# Mutating a nanobody against a Vibrio HPr protein

The target is an HPr family phosphocarrier protein from Vibrio, or possibly one domain of it: MMHEFQVTFLVNDVNARAHVAQPLSRVARKFKSTLHIINITRNRSAELTKSLAVLQVGLQEGDLCQITAIGIDAELACFVIKDMLSAHYTVVGSKINYEFSSLLAERL

The starting binder is a 116-residue nanobody: EVQLVESGGGLVQAGGSLGLSCSASGLTFSDYYMGWYRQAPGKQREFVARIKPDGSTYYADTVKGRFTISRDNAKNTVYLQMNSLKPEDTAVYYCSSVNSYGIFYWGQGTLVTVSS

Structure prediction before any mutation:
Amino acid sequence: MMHEFQVTFLVNDVNARAHVAQPLSRVARKFKSTLHIINITRNRSAELTKSLAVLQVGLQEGDLCQITAIGIDAELACFVIKDMLSAHYTVVGSKINYEFSSLLAERL
Amino acid sequence: EVQLVESGGGLVQAGGSLGLSCSASGLTFSDYYMGWYRQAPGKQREFVARIKPDGSTYYADTVKGRFTISRDNAKNTVYLQMNSLKPEDTAVYYCSSVNSYGIFYWGQGTLVTVSS
């Protein structure tokens, strides 16, 4: 039961990158999911748990970026990260790619 | 399948003007953030301009006041009007799209050369 989640955002305010990188890394360590940040514009990526590497992804004005989460708690990670990003950046969208899971249906 | 096709690139003298267009097919155009990026030889691709589904625009500081992005949703086309061109604007210009699910596409690019 593995979910893939992605949040796509635009870097509108380069001054907020330092305020976002460290908090995102702290939050990423609390989840079991594997989390990456991808700068699509510059073709660079980093593990979200590595705050210095996140800064080196190059969050520059207008960059198109994604955060991906893969794992059992990817949906919860998605919710938290999307909320944090919305404070500083323009969240364009988010997507969840499921494997089909019967676990939720059994609880209902 | 989504295709983005740029056109309008060419050779222009410094101080001149050039209009680029990007035709999009295979997508619901009105839902997309459309944009322009550029890549000069030996440099990383950089942001130029973006237009959101609601029509609001955003520009890189290096092009503000000289470039204008617009869209025609009926024609599935996004435009970049470039005025007061400088040699530093020489690059391959790429059309981009991204939707509310985070799915993105790039065009193949159109070359703009600004001679002094």

The site is a set of strands and adjoining loops. The nanobody's Tyr33 (CDR1) and Arg50 (CDR2) meet target Leu10, while CDR3 reaches target Ile40, Leu64, Gln66, Val92, Ser94 and Lys95. Framework residues Tyr37 and Phe47 lie against the target loops carrying Thr41 and Glu61. Numbering runs sequentially along each chain and follows no antibody scheme.

All structures and binding outcomes here are computed, and none has been measured. Each trial mutates the current lead, the best nanobody so far, and is compared with it.

1. The first trial is Tyr33→Asp + Ile103→Thr + Phe104→Ala. Tyr33 rests on target Leu10 and Val92. In CDR3, Ile103 grazes target Lys95 and Phe104 sits against target Ile40 and Leu64. Does this combination leave predicted affinity intact? No, it drops, and the starting design stays in the lead. The variant has no reliable placement on the target. Losing two aromatic rings from hydrophobic patches is a plausible cause, but the three mutations cannot be judged separately here.

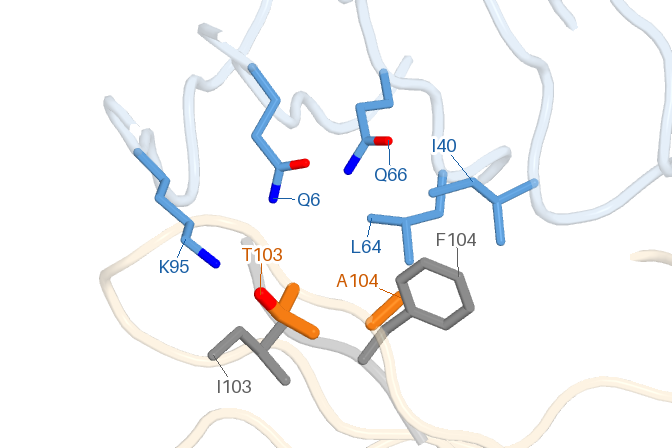
Phe104→Ala and Ile103→Thr with target Gln6, Ile40, Leu64, Gln66 and Lys95; in the close-ups, old side chains are gray, new ones orange and target residues blue. Here and below, any dashes link polar atoms that lie close in one sampled model; the text follows the consensus of the predictions, so the two can differ.

2. Tyr101, in CDR3, lies against target Lys95. Does the Tyr101→Asp variant retain less predicted affinity than the current lead? No, it holds far more, and becomes the new lead. Asp101 only brushes target Gln6 and Lys95. Elsewhere, the nanobody's Tyr58 settles against target Asn12 and its Val98 loses contact with target Val92. A negative charge near the lysine may help, although no salt bridge appears and these light contacts hardly explain so large a gain.

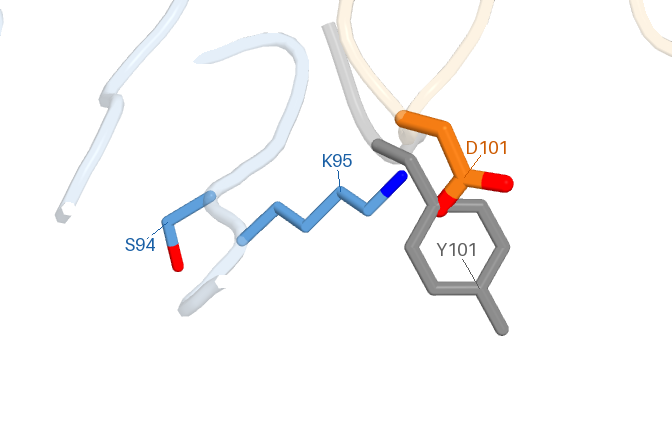
Tyr101→Asp beside target Ser94 and Lys95.

3. Asn99, also in CDR3, makes only a glancing contact with target Val92. Is Asn99→Phe a predicted upgrade for binding? No, it's a steep downgrade, with no dependable binding geometry. A phenyl ring might seem a natural partner for valine, but it may be too bulky here, or the loop may rely on asparagine for its shape.

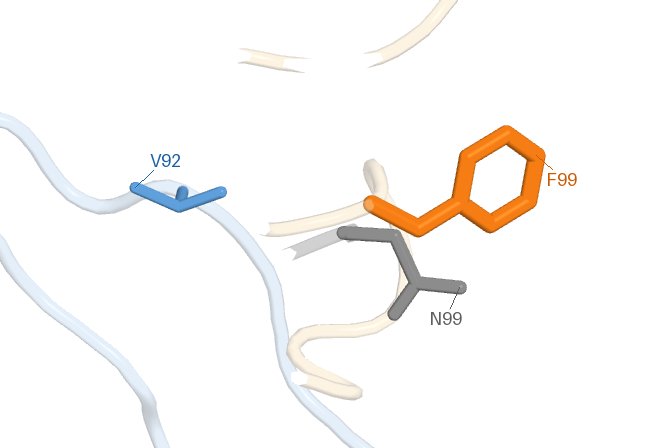
Asn99→Phe near target Val92.

4. Phe104 covers the target's Ile40 and Leu64. With Phe104→Val, does the modelled nanobody still hold on as well as before? Yes, about as well, so the lead is unchanged. Valine reaches both residues, suggesting that a ring is not essential. The nanobody's Arg45 trades a hydrogen bond with target Arg42 for one to the backbone of target Thr41. Its Gly102 gains a bond to target Thr8, while its Tyr58 comes away from target Asn12.

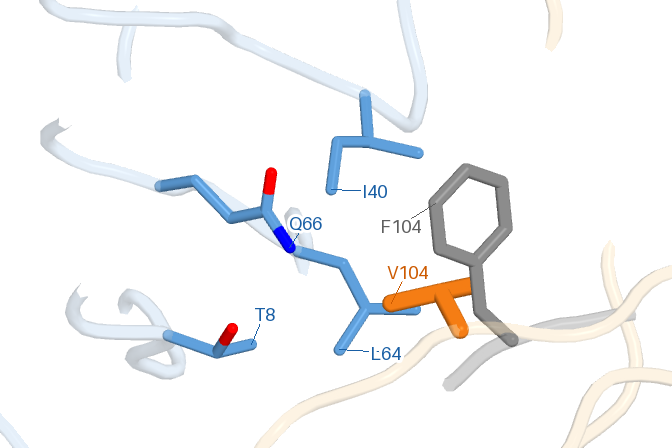
Phe104→Val with target Thr8, Ile40, Leu64 and Gln66.

5. Arg50, in CDR2, leans on target Leu10 and hydrogen-bonds to the backbone of target Gly62. What happens to predicted binding with Arg50→Lys? It decreases sharply, and the variant cannot be placed with confidence. Positive charge alone is evidently not enough. Arginine's longer reach and flat guanidinium group probably let it pack and donate hydrogen bonds at once, in a way lysine cannot copy.

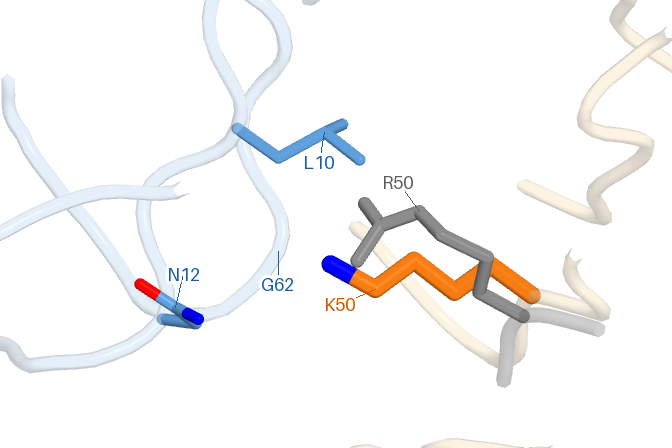
Arg50→Lys among target Leu10, Asn12 and Gly62.

6. The mutation Phe104→Leu again replaces the ring that lies on target Ile40 and Leu64. Does it leave computed affinity intact? No, affinity falls a long way, and no convincing complex emerges. Since the smaller valine is tolerated, lost bulk cannot be the whole story. Leucine's shape may suit the spot poorly, but the contacts do not settle this.

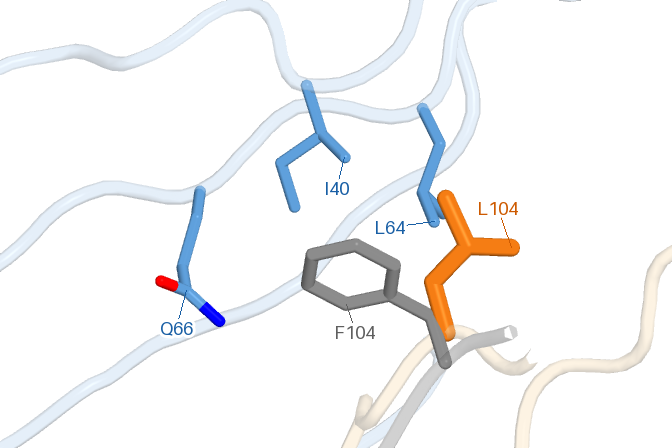
Phe104→Leu with target Ile40, Leu64 and Gln66.

7. Next comes Lys52→Glu + Tyr59→Phe + Ser100→Glu. In CDR2, Lys52 skims target Thr90 and Tyr59 skims target Glu61. In CDR3, Ser100 lightly touches target Val92, Gly93 and Ser94. Does this variant retain less predicted affinity than the current lead? No, it holds more, and all three mutations are carried forward. Glu52 and Phe59 stay peripheral, while Glu100 makes a backbone-to-backbone hydrogen bond with target Ser94. The nanobody's Val98 regains target Val92, its Arg50 switches its hydrogen bond from target Gly62 to Asn12, and its Tyr58 stops packing on target Asn12 and Glu61. CDR3 may be better seated, but no single mutation can take the credit.

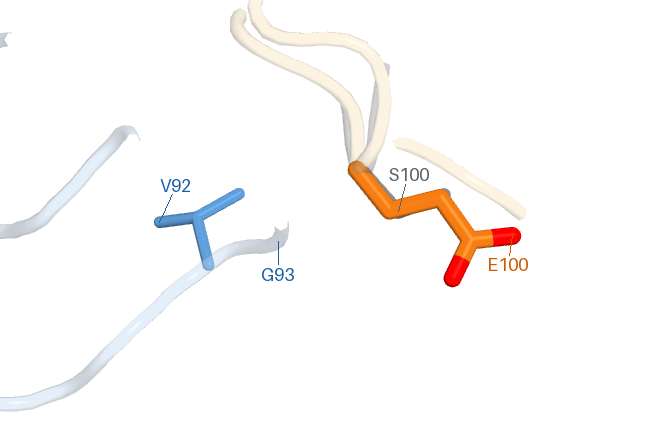
Ser100→Glu alongside target Val92 and Gly93.

8. This trial makes Tyr33→Asp on its own, replacing the CDR1 ring that spans target Leu10 and Val92. Is it an upgrade in the prediction? No, it's a major downgrade, leaving the nanobody without a well-defined position. Aspartate likely covers too little of this greasy patch, and burying its charge would be costly. This mutation could be enough to account for the loss in trial 1.

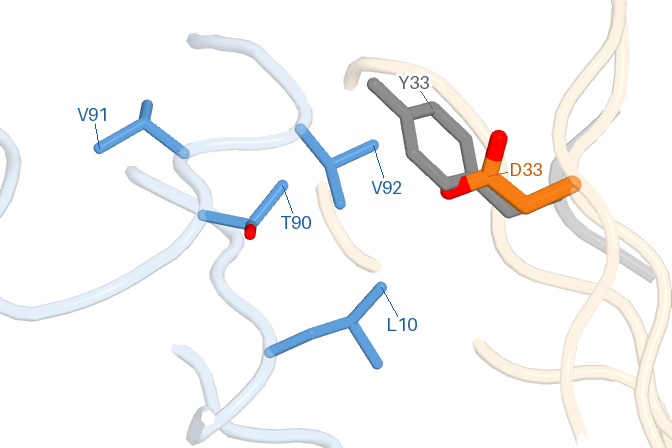
Tyr33→Asp, overlaid on the earlier design's pose, with target Leu10, Thr90, Val91 and Val92.

9. Arg50 now hydrogen-bonds to target Asn12 and still rests on target Leu10. Is the Arg50→Gln variant expected to hold on as well as before? No, it holds on far less well, and its placement is uncertain. Glutamine can donate hydrogen bonds but is shorter and neutral. Taken with the lysine result, this suggests that the site needs arginine's particular combination of length, shape and charge.

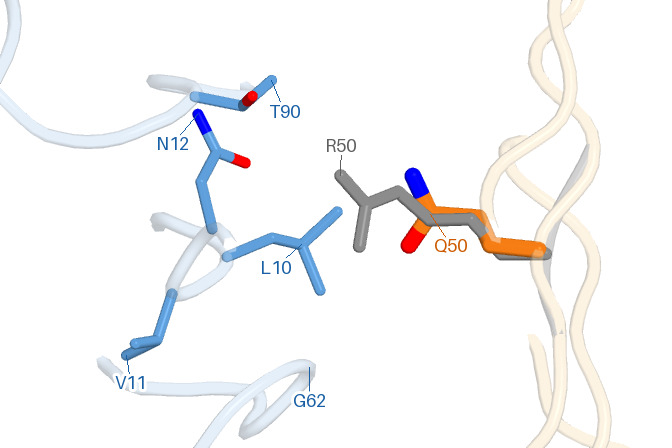
Arg50→Gln, overlaid on the earlier design's pose, with target Leu10, Val11, Asn12, Gly62 and Thr90.

10. Phe104→Tyr adds a hydroxyl to the ring that contacts target Ile40 and Leu64. What happens to modelled binding? It stays about where it was, and the lead keeps phenylalanine. Tyrosine lies against the same two residues, so the ring appears to do the same job while the hydroxyl adds little.

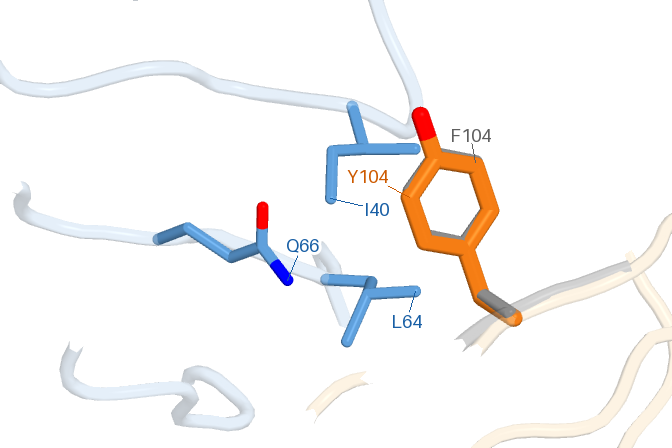
Phe104→Tyr with target Ile40, Leu64 and Gln66.

11. Phe29, in CDR1, has no consistent contact with the target. Does Phe29→Ile leave predicted affinity intact? Yes, and affinity actually increases, making this the new lead. Ile29 has no consistent contact either, so the interface offers no direct explanation. This position often tucks into a nanobody's own fold, and the mutation may alter how CDR1 is presented.

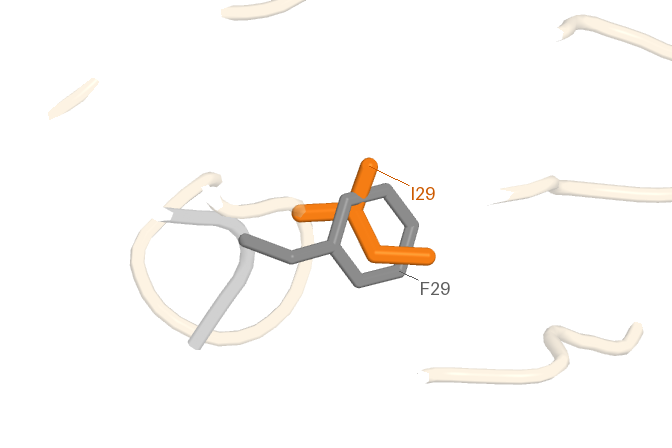
Phe29→Ile, with no target residue close enough to be drawn.

12. This trial combines Arg50→Gly + Asn99→Met + Phe104→Tyr. Arg50 engages target Leu10 and Asn12, Asn99 grazes target Val92, and Phe104 covers target Ile40 and Leu64. Does the variant retain less computed affinity than the current lead? Yes, much less, with no trustworthy docking arrangement. Tyr104 is tolerated alone, which points toward the other two mutations. Removing the arginine side chain is a strong suspect, though Met99 may also contribute.

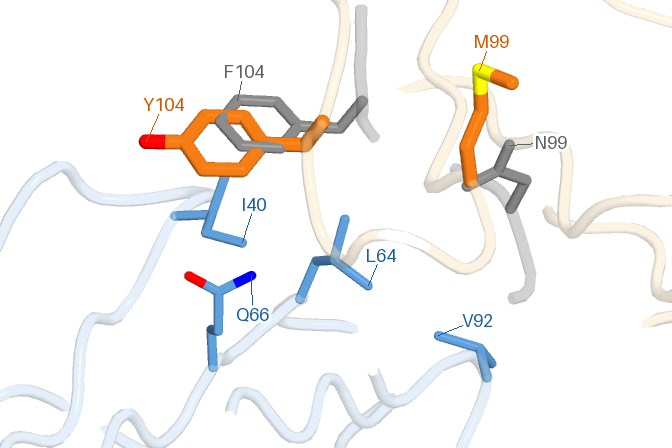
Phe104→Tyr and Asn99→Met with target Ile40, Leu64, Gln66 and Val92.

13. Ile103, in CDR3, makes no lasting contact with the target in the current lead. Is Ile103→Asp a predicted upgrade? No, it's a sideways move, and is not kept. Asp103 just reaches target Lys95, while the nanobody's Tyr33 loses a contact with target Thr90. The position is probably exposed enough to accept a charge, but another acid near that lysine brings no clear benefit.

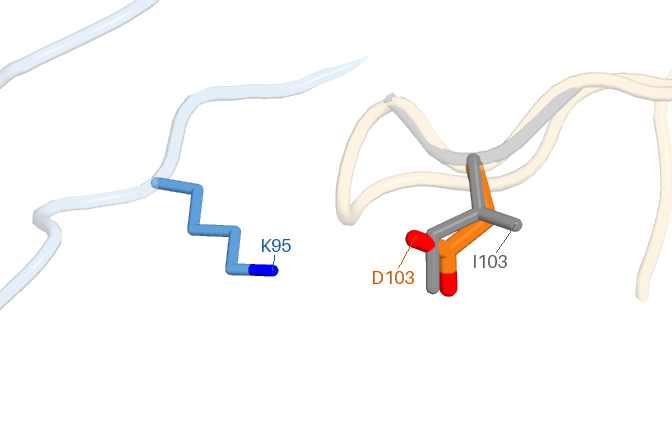
Ile103→Asp near target Lys95.

14. The next combination is Tyr33→His + Phe59→Leu + Phe104→Leu. Tyr33 lies across target Leu10, Thr90 and Val92, Phe59 brushes target Glu61, and Phe104 rests on target Ile40 and Leu64. Does the modelled variant still hold on as well? No, it holds on much less well. His33 keeps target Leu10 and Val92 but misses Thr90, Leu104 keeps only target Leu64, and Leu59 remains marginal. Thinner coverage of both hydrophobic patches may be responsible. Since Leu104 is damaging alone, histidine's share is unknown.

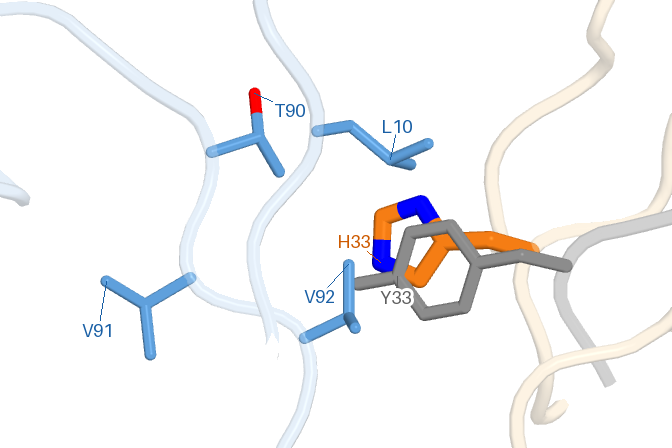
Tyr33→His with target Leu10, Thr90, Val91 and Val92.

15. In Tyr33→Met + Glu100→Gln + Phe104→Met, flexible side chains replace the rings on target Leu10, Thr90 and Val92 and on target Ile40 and Leu64. Glu100, lightly touching target Val92, Gly93 and Ser94, loses its charge. What happens to predicted binding? It decreases steeply, and no clear binding mode is found. Methionine is hydrophobic but may lack the firm shape these patches need, although none of the three mutations is tested alone.

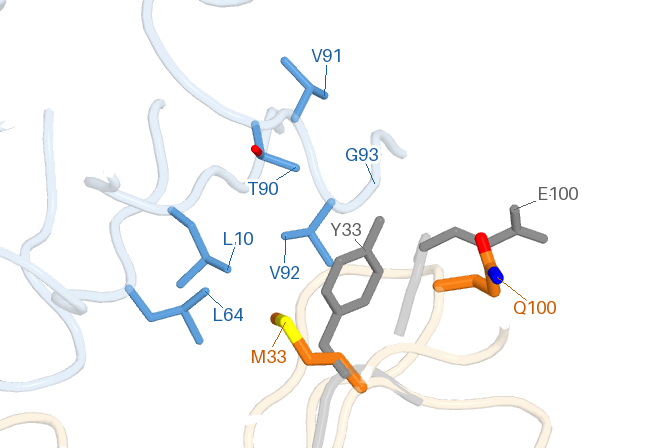
Tyr33→Met and Glu100→Gln with target Leu10, Leu64, Thr90, Val91, Val92 and Gly93.

16. Tyr58, in CDR2, no longer has a steady partner on the target. Does Tyr58→Lys leave expected affinity intact? Yes, it is essentially unchanged, and the lead stands. Lys58 merely grazes target Asn12. Although the tyrosine hydrogen-bonds to the target in the starting design, it seems dispensable in this version of the interface.

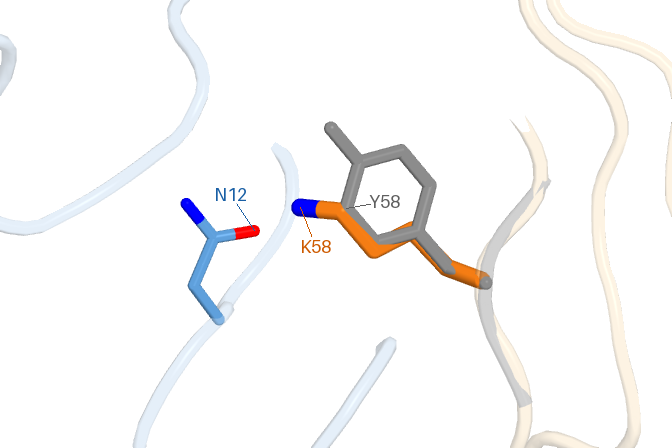
Tyr58→Lys near target Asn12.

17. Tyr33→Phe takes the hydroxyl off the ring that covers target Leu10, Thr90 and Val92. Does this variant retain less predicted affinity than the current lead? No, it retains about the same, and the lead keeps tyrosine. Phenylalanine preserves all three contacts, which suggests that the ring is what matters here.

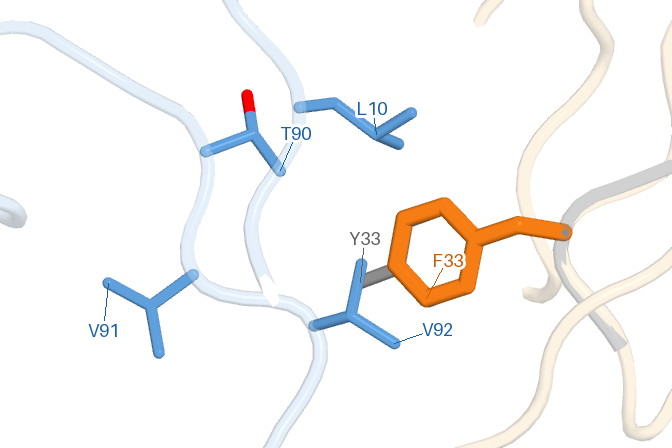
Tyr33→Phe with target Leu10, Thr90, Val91 and Val92.

The best design overall is the lead from trial 11, carrying Phe29→Ile + Lys52→Glu + Tyr59→Phe + Ser100→Glu + Tyr101→Asp. It is predicted to bind far better than the starting nanobody, with moderate confidence in the modelled interface.

Its sequence is: EVQLVESGGGLVQAGGSLGLSCSASGLTISDYYMGWYRQAPGKQREFVARIEPDGSTYFADTVKGRFTISRDNAKNTVYLQMNSLKPEDTAVYYCSSVNEDGIFYWGQGTLVTVSS

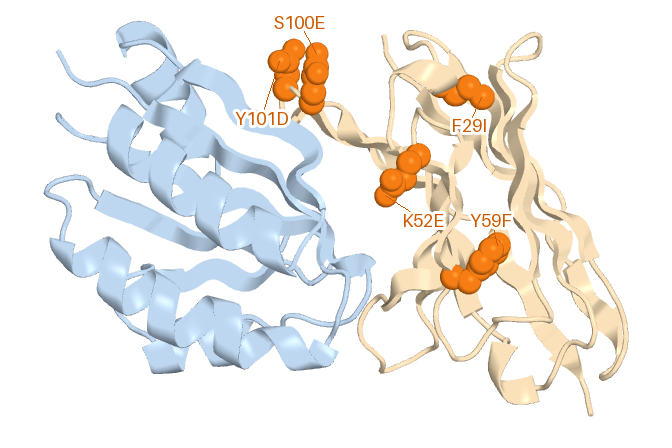
The whole final complex, with the target in pale blue, the nanobody in pale orange and side chains that differ from the start as orange spheres.

So what does this target want from a binder? The predictions favor an aromatic ring, tyrosine or phenylalanine, at nanobody position 33 to cover target Leu10, Thr90 and Val92. They favor arginine at 50, against target Leu10 and Asn12. At 104, facing target Ile40 and Leu64, phenylalanine, tyrosine and valine fare about equally.

In CDR3, the predictions strongly prefer aspartate to tyrosine at 101, near target Lys95, and its backbone bonds to target Gln6 in the final model. The nanobody's Val98 packs against target Leu64 and Val92, and its Gly102 backbone bonds to target Gln66. Framework residues Tyr37, Gln44, Arg45 and Phe47 hold the target's Thr41, Arg42, Glu61 and Gly62, though none is tested by mutation. Ile29 is favored without a steady target contact, and Glu52, Phe59 and Glu100 are supported only as a group. Positions 58 and 103 each accept a charged replacement.

The predictions argue against aspartate at 33, lysine or glutamine at 50, phenylalanine at 99 and leucine at 104. Even a swap that looks conservative can be costly on this surface, where side-chain shape seems to count as much as charge or hydrophobicity.